Shaping a nanobody against a HigA antitoxin

The target is a bacterial addiction module antidote protein of the HigA family, possibly a single domain of it. The site takes in its N-terminal loop, the helical stretch that follows, and a few residues from farther along the chain.

Target sequence: MKMYNPPHPGEIIKGLWLDPMDITVTEAADAMGISRKTLSKIINGKGRVTPQIAVRLSITLGSSPESWLGHQAAWDLWQLEHNRPRINATPLAVSY

Starting nanobody: EVQLVESGGGLVQAGGSLRLSCVASGIIVELRIMAWYRQPPGNERDWVATIFDDLTQYADSVKGRFTVSRDNAKNTLYLQMNSLEPEDTATYYCWDYKLKIWGQGTLVTVSS

Folding the sequences together gives this model.
């Protein structure tokens, strides 16, 4: 489903888990088995949720790897459509 | 401009149920990280529940009793509160995470 101006996955992590539960980036990163710097980049919208990160998030925080990847994809698509130069691609001709 | 308006509070006996509503304007609730907080008399605001898309999180004190949901057609956030206890007495606030905006609150009083 295409979202209008979706949050970056880092905002979701911070807004649903870290801030309300008073969990630090360091604590979450340790639980995920990744560096604090890696998680901090994601939290600040500078890093991506890769498939391995999505699996680690699903183990540590919950939800599913597919859900985490879906949020990353939604954010990526929004950026391409609304903050990036025109995409030079055309439909292939199709007869109906 | 963004406004959040809570309603549905009132007096209810322990063990009872109540549904709170938060009507939003200026934002589309479906697309937002939104939360319920509550402020018991004489205390600080405590987190209750957060919702984004199909994701929900609850404070331990309300898990299994409270359910956060939304109605996208009405641009409204809900908090269904079951098995209410006197400790649930508080002013309940709707909150938008990104804008850091609160509603005016709705008072829930749970009598024993």
């Amino acid at each position: 489903m295409k979202m209008y101006n979706p949050p970056h996955p880092g905002e979701i992590i911070k807004g649903l888990w870290l801030d309300p539960m008073d969990i630090t980036v360091t604590e979450a990163a340790d639980a995920m088995g990744i560096s604090r710097k890696t998680l901090s980049k994601i939290i600040n919208g500078k890093g991506r949720v890769t498939p391995q990160i999505a699996v680690r998030l699903s183990i540590t925080l919950g939800s599913s790897p597919e859900s985490w990847l879906g949020h990353q994809a939604a954010w990526d698509l929004w950026q391409l459509e609304h903050n990036r130069p025109r995409i030079n691609a055309t439909p292939l001709a199709v007869s109906y | 401009e963004v406004q959040l308006v809570e309603s549905g509070g009132g007096l209810v006996q322990a063990g009872g149920s109540l549904r709170l509503s938060c009507v939003a304007s200026g934002i589309i609730v479906e697309l937002r990280i939104m939360a319920w907080y509550r402020q018991p008399p004489g205390n600080e605001r405590d987190w209750v529940a957060t919702i984004f898309d199909d994701l929900t999180q609850y404070a331990d004190s309300v898990k299994g009793r409270f359910t956060v949901s939304r109605d996208n057609a009405k641009n409204t956030l809900y908090l269904q509160m079951n098995s209410l206890e006197p400790e649930d007495t508080a002013t309940y606030y709707c909150w938008d995470y990104k804008l850091k905006i609160w509603g005016q609150g709705t008072l829930v009083t749970v009598s024993s």

All structures and binding outcomes here are computed, and none has been measured. Residues are numbered sequentially along each chain, without an antibody numbering scheme. In each round, a script makes one or more swaps in the parent sequence, the best design so far, and the variant is compared with that parent.

At the start, the nanobody's Leu31 and Ile33 in CDR1 meet the target's loop and first helix. Thr50, Phe52, Leu55 and Gln57 in CDR2 gather around the target's Leu16, while Tyr97 in CDR3 lies along the helix.

What does F52T do in CDR2? It gives a much poorer predicted binder. The nanobody's Phe52 reaches the target's Met3, Pro7, Ile12, Leu16 and His71, whereas threonine keeps only Ile12 and Leu16. A small polar side chain probably cannot cover this largely hydrophobic patch as a ring does. The parent sequence stays.

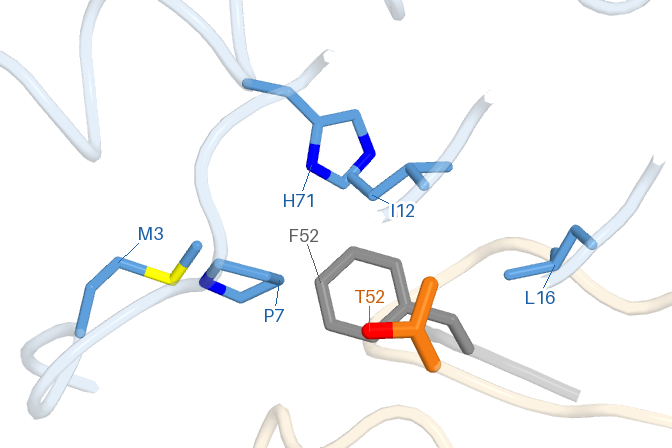
F52T beside the target's Met3, Pro7, Ile12, Leu16 and His71, with the old side chain gray, the new one orange and target residues blue. Each close-up shows one of several predicted models, with close polar atoms joined by dashes; some don't hold up in repeat predictions, and the text doesn't count them.

How about E30Q, which removes a charge from CDR1? The variant is about as good a predicted binder as its parent. Neither glutamate nor glutamine holds a steady contact with the target, so the charge seems to matter little here. The swap is not kept.

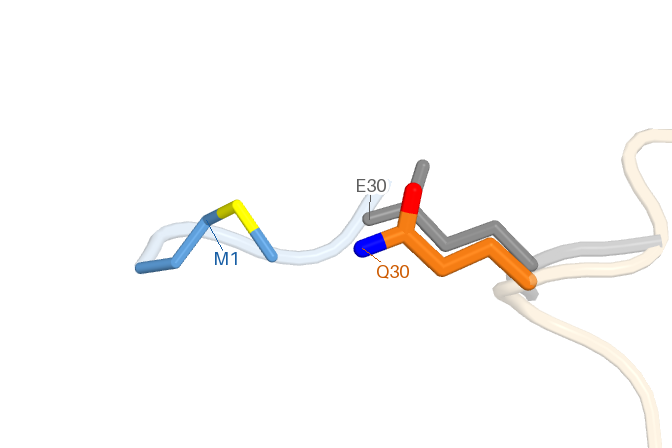
E30Q near the target's Met1.

What happens when CDR2 takes T50V+D53L+Q57F? Predicted binding is much poorer. Val50 still rests on the target's Leu16, but Leu53 only grazes Met3 and His71, against which the aspartate sat. Phe57 trades the target's Trp17 for Met21 and Leu61, and CDR1 loses touch with Tyr4 and Pro7. The added hydrophobic bulk may shift the fit, though no single swap can be blamed, and all are dropped.

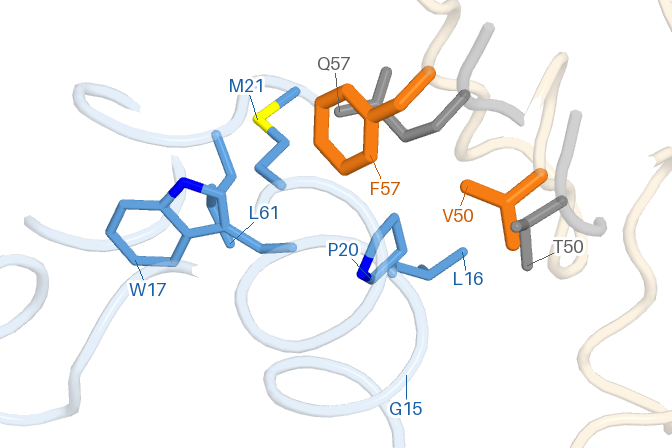
Q57F and T50V with the target's Gly15, Leu16, Trp17, Pro20, Met21 and Leu61.

How does D54L+Y58D+Y97V fare? This is a poorer predicted binder. Nanobody positions 54 and 58 have little or no contact before or after. Tyr97, however, lies against the target's Glu11, Gly15 and Asp19 and hydrogen-bonds to Asp19, while valine merely brushes Gly15. Losing the ring is the likeliest cost, even though the nanobody's Lys98 gains a salt bridge to Glu11. The parent sequence stands.

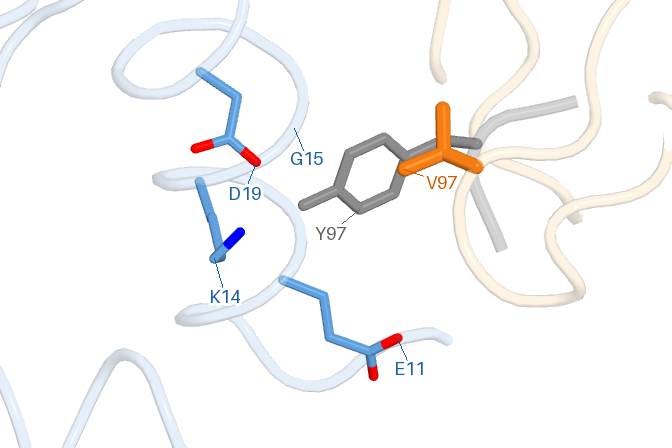
Y97V with the target's Glu11, Lys14, Gly15 and Asp19.

And I33L+L55I+Y97N, spread across the three loops? The result is a much poorer predicted binder, and it is set aside. Leu33 gives up the target's Pro7 and Glu11 and picks up Gly15, while Ile55 keeps Leu16 and adds Ser63. Asn97 hardly reaches the helix and lacks the hydrogen bond to Asp19. Again a shorter residue at 97 accompanies a loss, but the other swaps may share in it.

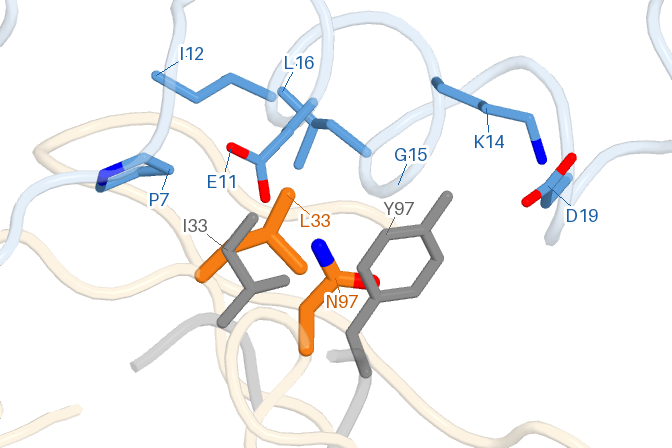
I33L and Y97N with the target's Pro7, Glu11, Ile12, Gly15, Leu16 and Asp19.

What does K98Y bring to CDR3? It makes a poorer predicted binder, so lysine stays. Both side chains only skim the target's Asn5 and Glu11, but with tyrosine the nanobody's Ile33 loses Pro7, Glu11 and Leu16. The ring may disturb nearby packing, and it also removes a positive charge next to the acidic Glu11.

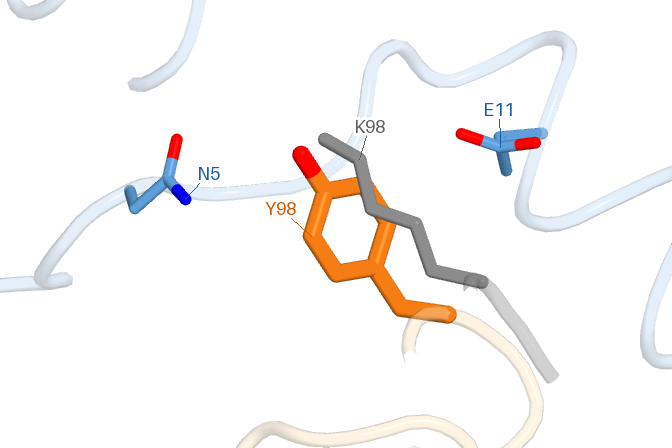
K98Y beside the target's Asn5 and Glu11.

What comes of L31W in CDR1? The variant is a better predicted binder and becomes the parent sequence. Leucine touches the target's Met3 and Tyr4, and tryptophan keeps both while extending to Met1. Elsewhere, the nanobody's Leu55 gains Trp17 and its Phe52 lets go of Met3. The broad indole ring probably covers more of the target's N-terminal loop.

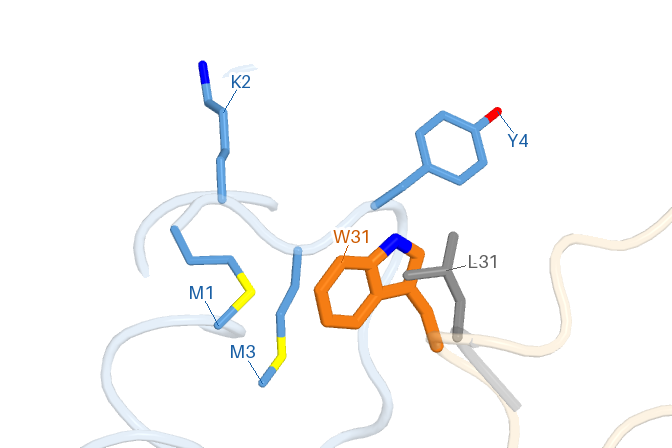
L31W with the target's Met1, Lys2, Met3 and Tyr4.

Where does Q57I lead? To a poorer predicted binder, which is discarded. The nanobody's Gln57 touches the target's Leu16 and Trp17, but isoleucine retains only Leu16, and Trp31 slips off Met1. A long, flexible side chain with a polar tip may suit this spot better than a purely hydrophobic one.

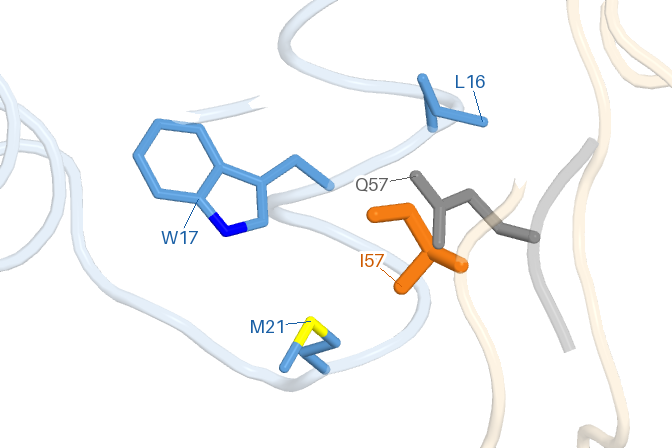
Q57I with the target's Leu16, Trp17 and Met21.

What follows from F52P? Predicted binding becomes much poorer, and the complex cannot be modelled with confidence. Phenylalanine was covering the target's Pro7, Ile12, Leu16 and His71. Proline lacks that reach and constrains the backbone, either of which could explain the loss. Phe52 remains.

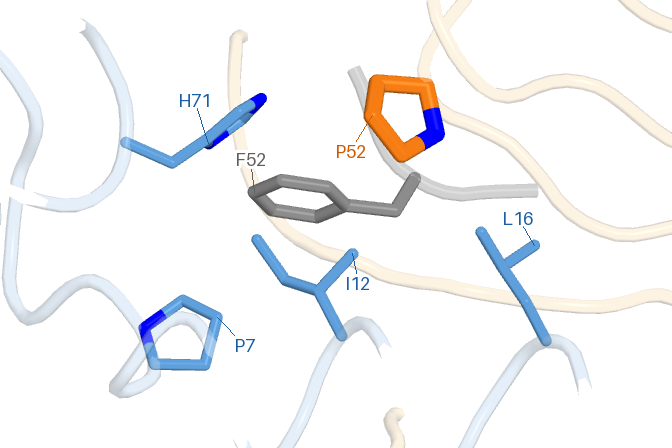
F52P with the target's Pro7, Ile12, Leu16 and His71.

How does D54E+L55P+K98R turn out? It yields a better predicted binder, and all three swaps are carried forward. Where Lys98 only brushed the target's Glu11, arginine lies against it, forms a salt bridge with it and hydrogen-bonds to the backbone of Asn5. Glu54 just grazes the target's Leu16, and Pro55 leaves Leu16 but keeps Trp17. The nanobody's Asp53 and Gln57 also gain hydrogen bonds, to His71 and the Leu16 backbone respectively. Arginine's ability to donate several hydrogen bonds is a plausible cause, but a reshaped CDR2 could matter as much.

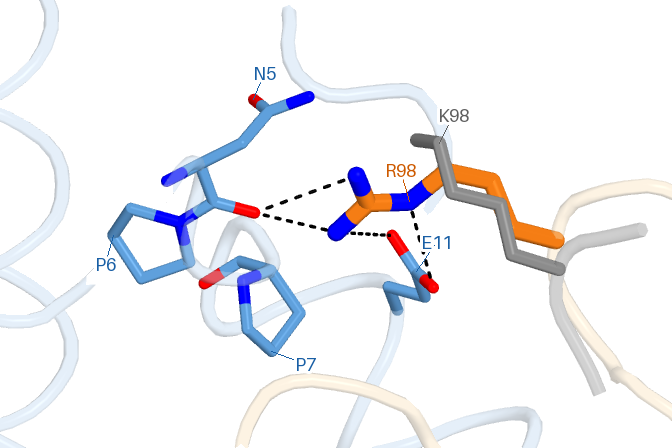
K98R with the target's Asn5, Pro6, Pro7 and Glu11.

What about T50N+F52I+R98Q? This combination is a much poorer predicted binder, with no reliable placement on the target, and it is dropped. It replaces Thr50, which rests on the target's Leu16 and Pro20, along with the ring at 52 and the charge that pairs with Glu11. Any of these losses could contribute.

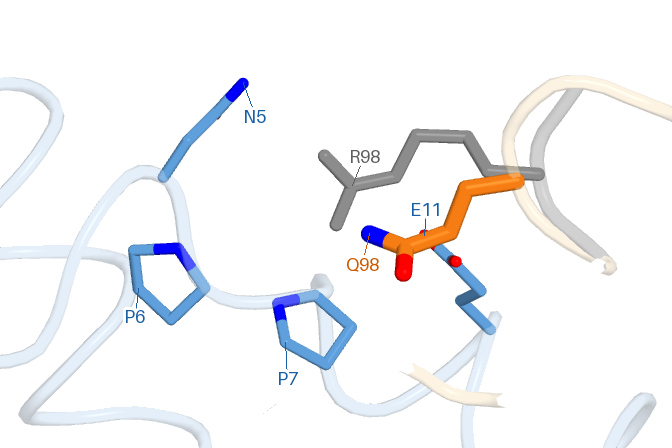
R98Q, with the variant laid onto the parent's pose, beside the target's Asn5, Pro6, Pro7 and Glu11.

What is the effect of I51W in CDR2? A much poorer predicted binder results, so Ile51 stays. Isoleucine scarcely touches the target's Leu16, and tryptophan makes no steady contact. Yet the interface rearranges: the nanobody's Asp53 loses its hydrogen bond to His71, while Tyr37 and Thr50 form new ones to Asp19 and the Gly15 backbone. Position 51 usually faces into a nanobody's fold, so the bulky ring may distort the loop from behind.

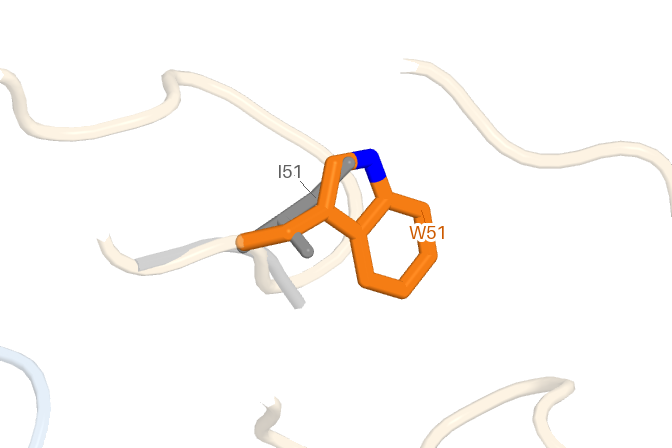
I51W, with the parent laid onto the variant's pose and no target residue near enough to be drawn.

What does F52Y change by adding a hydroxyl? It produces a better predicted binder, the new parent sequence. Tyrosine keeps the target's Pro7 and Ile12 but no longer lies against Leu16 or His71. Meanwhile, the nanobody's Trp31 gains a hydrogen bond to the backbone of Lys2. The contacts at 52 do not explain the gain, though a small shift that seats Trp31 better might.

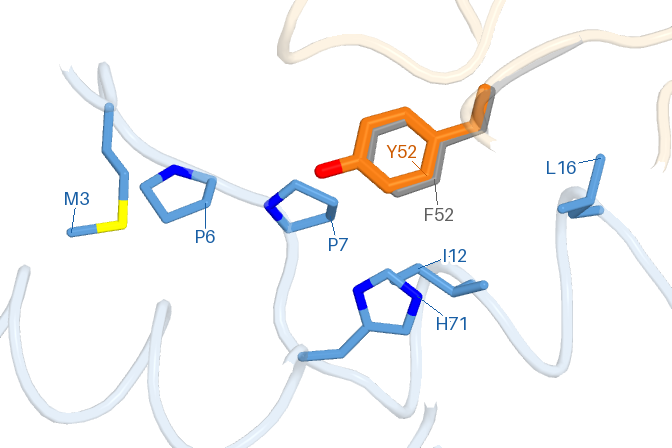
F52Y with the target's Met3, Pro6, Pro7, Ile12, Leu16 and His71.

How does Y97L compare? It is a much poorer predicted binder and is not adopted. Tyr97 covers the target's Glu11 and Gly15, while leucine meets only Gly15, and the nanobody's Gln57 loses its hydrogen bond to the Leu16 backbone. This swap isolates position 97 and suggests that hydrophobicity alone is not enough. Glycine leaves an open patch on a helix, where a flat ring can probably lie especially well.

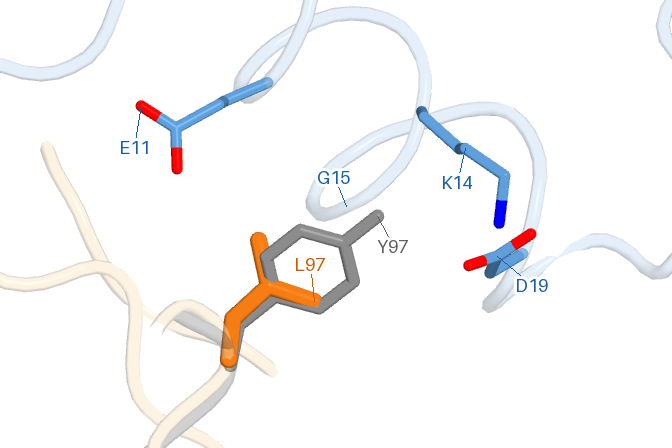
Y97L with the target's Glu11, Lys14, Gly15 and Asp19.

What happens with Y52L+Y97K+R98G? The variant is a much poorer predicted binder, and no dependable complex emerges. The swaps remove the ring on the target's Pro7 and Ile12, the ring on Glu11 and Gly15, and the arginine linking Asn5 and Glu11. Their separate costs are unknown, and the parent sequence is retained.

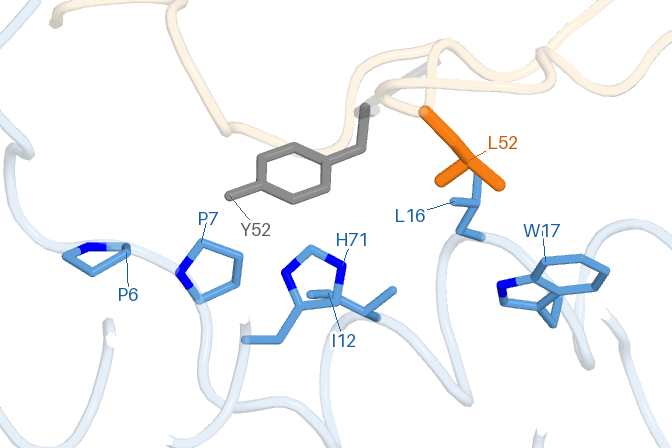
Y52L, with the variant laid onto the parent's pose, beside the target's Pro6, Pro7, Ile12, Leu16, Trp17 and His71.

And what of I33K+Y97G+R98Q? Predicted binding is much poorer, with the nanobody's position left uncertain, so these swaps are dropped. Ile33 sits against the target's Glu11, Ile12 and Gly15, where a lysine might have to bury its charge. With Tyr97 and Arg98 also replaced, little of the parent's hold around Glu11 is likely to survive.

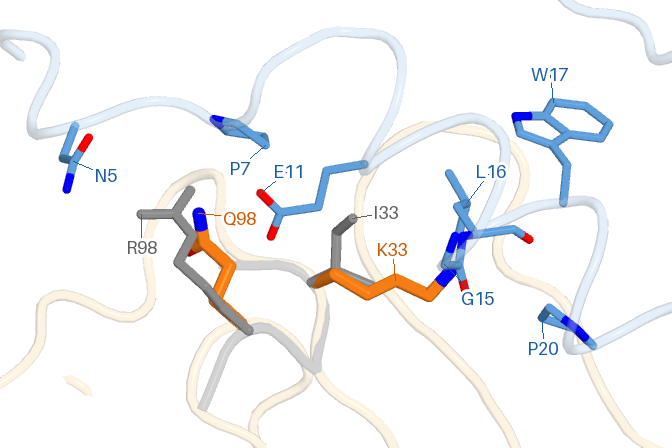
R98Q and I33K, with the variant laid onto the parent's pose, near the target's Asn5, Pro7, Glu11, Gly15 and Leu16.

How does Y52F+Y97K+R98K do? It makes a much poorer predicted binder, and the parent sequence stays. Phe52 regains the target's Leu16 and His71, but the nanobody's Trp31 loses Lys2 and Pro6. Lys97 touches only Gly15, and Lys98 has no steady contact. Positive charge in CDR3 apparently does not secure Glu11 by itself, although the change at 52 may add to the loss.

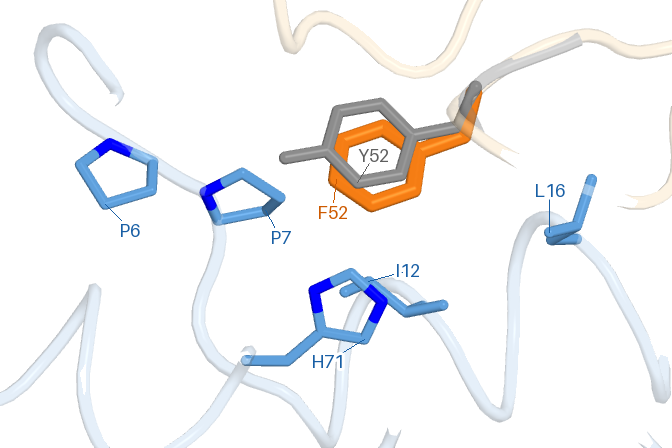
Y52F with the target's Pro6, Pro7, Ile12, Leu16 and His71.

The best design overall carries L31W+F52Y+D54E+L55P+K98R. It is a much better predicted binder than the starting nanobody, and its interface is modelled with confidence.

Final nanobody: EVQLVESGGGLVQAGGSLRLSCVASGIIVEWRIMAWYRQPPGNERDWVATIYDEPTQYADSVKGRFTVSRDNAKNTLYLQMNSLEPEDTATYYCWDYRLKIWGQGTLVTVSS

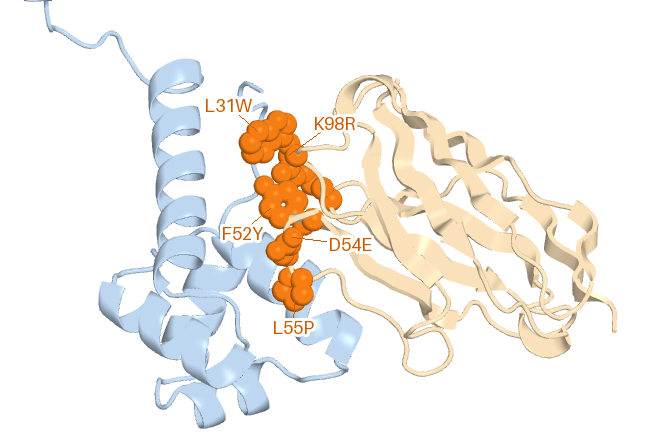
The whole final complex, with the target pale blue, the nanobody pale orange and the side chains that differ from the start shown as orange spheres.

For this target, the predictions favor aromatic side chains at three nanobody positions: tryptophan at 31 along the target's N-terminal loop, tyrosine ahead of phenylalanine at 52 over Pro7 and Ile12, and tyrosine at 97 against Glu11 and Gly15. They also favor arginine at 98, reaching Glu11 and the Asn5 backbone, though its benefit appears only together with Glu54 and Pro55. Around these, the best model keeps the nanobody's hydrophobic Ile33 on the helix, with Asp53 and Gln57 hydrogen-bonding to the target's His71 and Leu16 backbone.

The predictions argue against giving up the ring at 52 or 97, and against tryptophan at 51, isoleucine at 57 or tyrosine at 98. Making CDR2 broadly more hydrophobic also fares badly in the models, while position 30 accepts glutamate or glutamine with little predicted difference.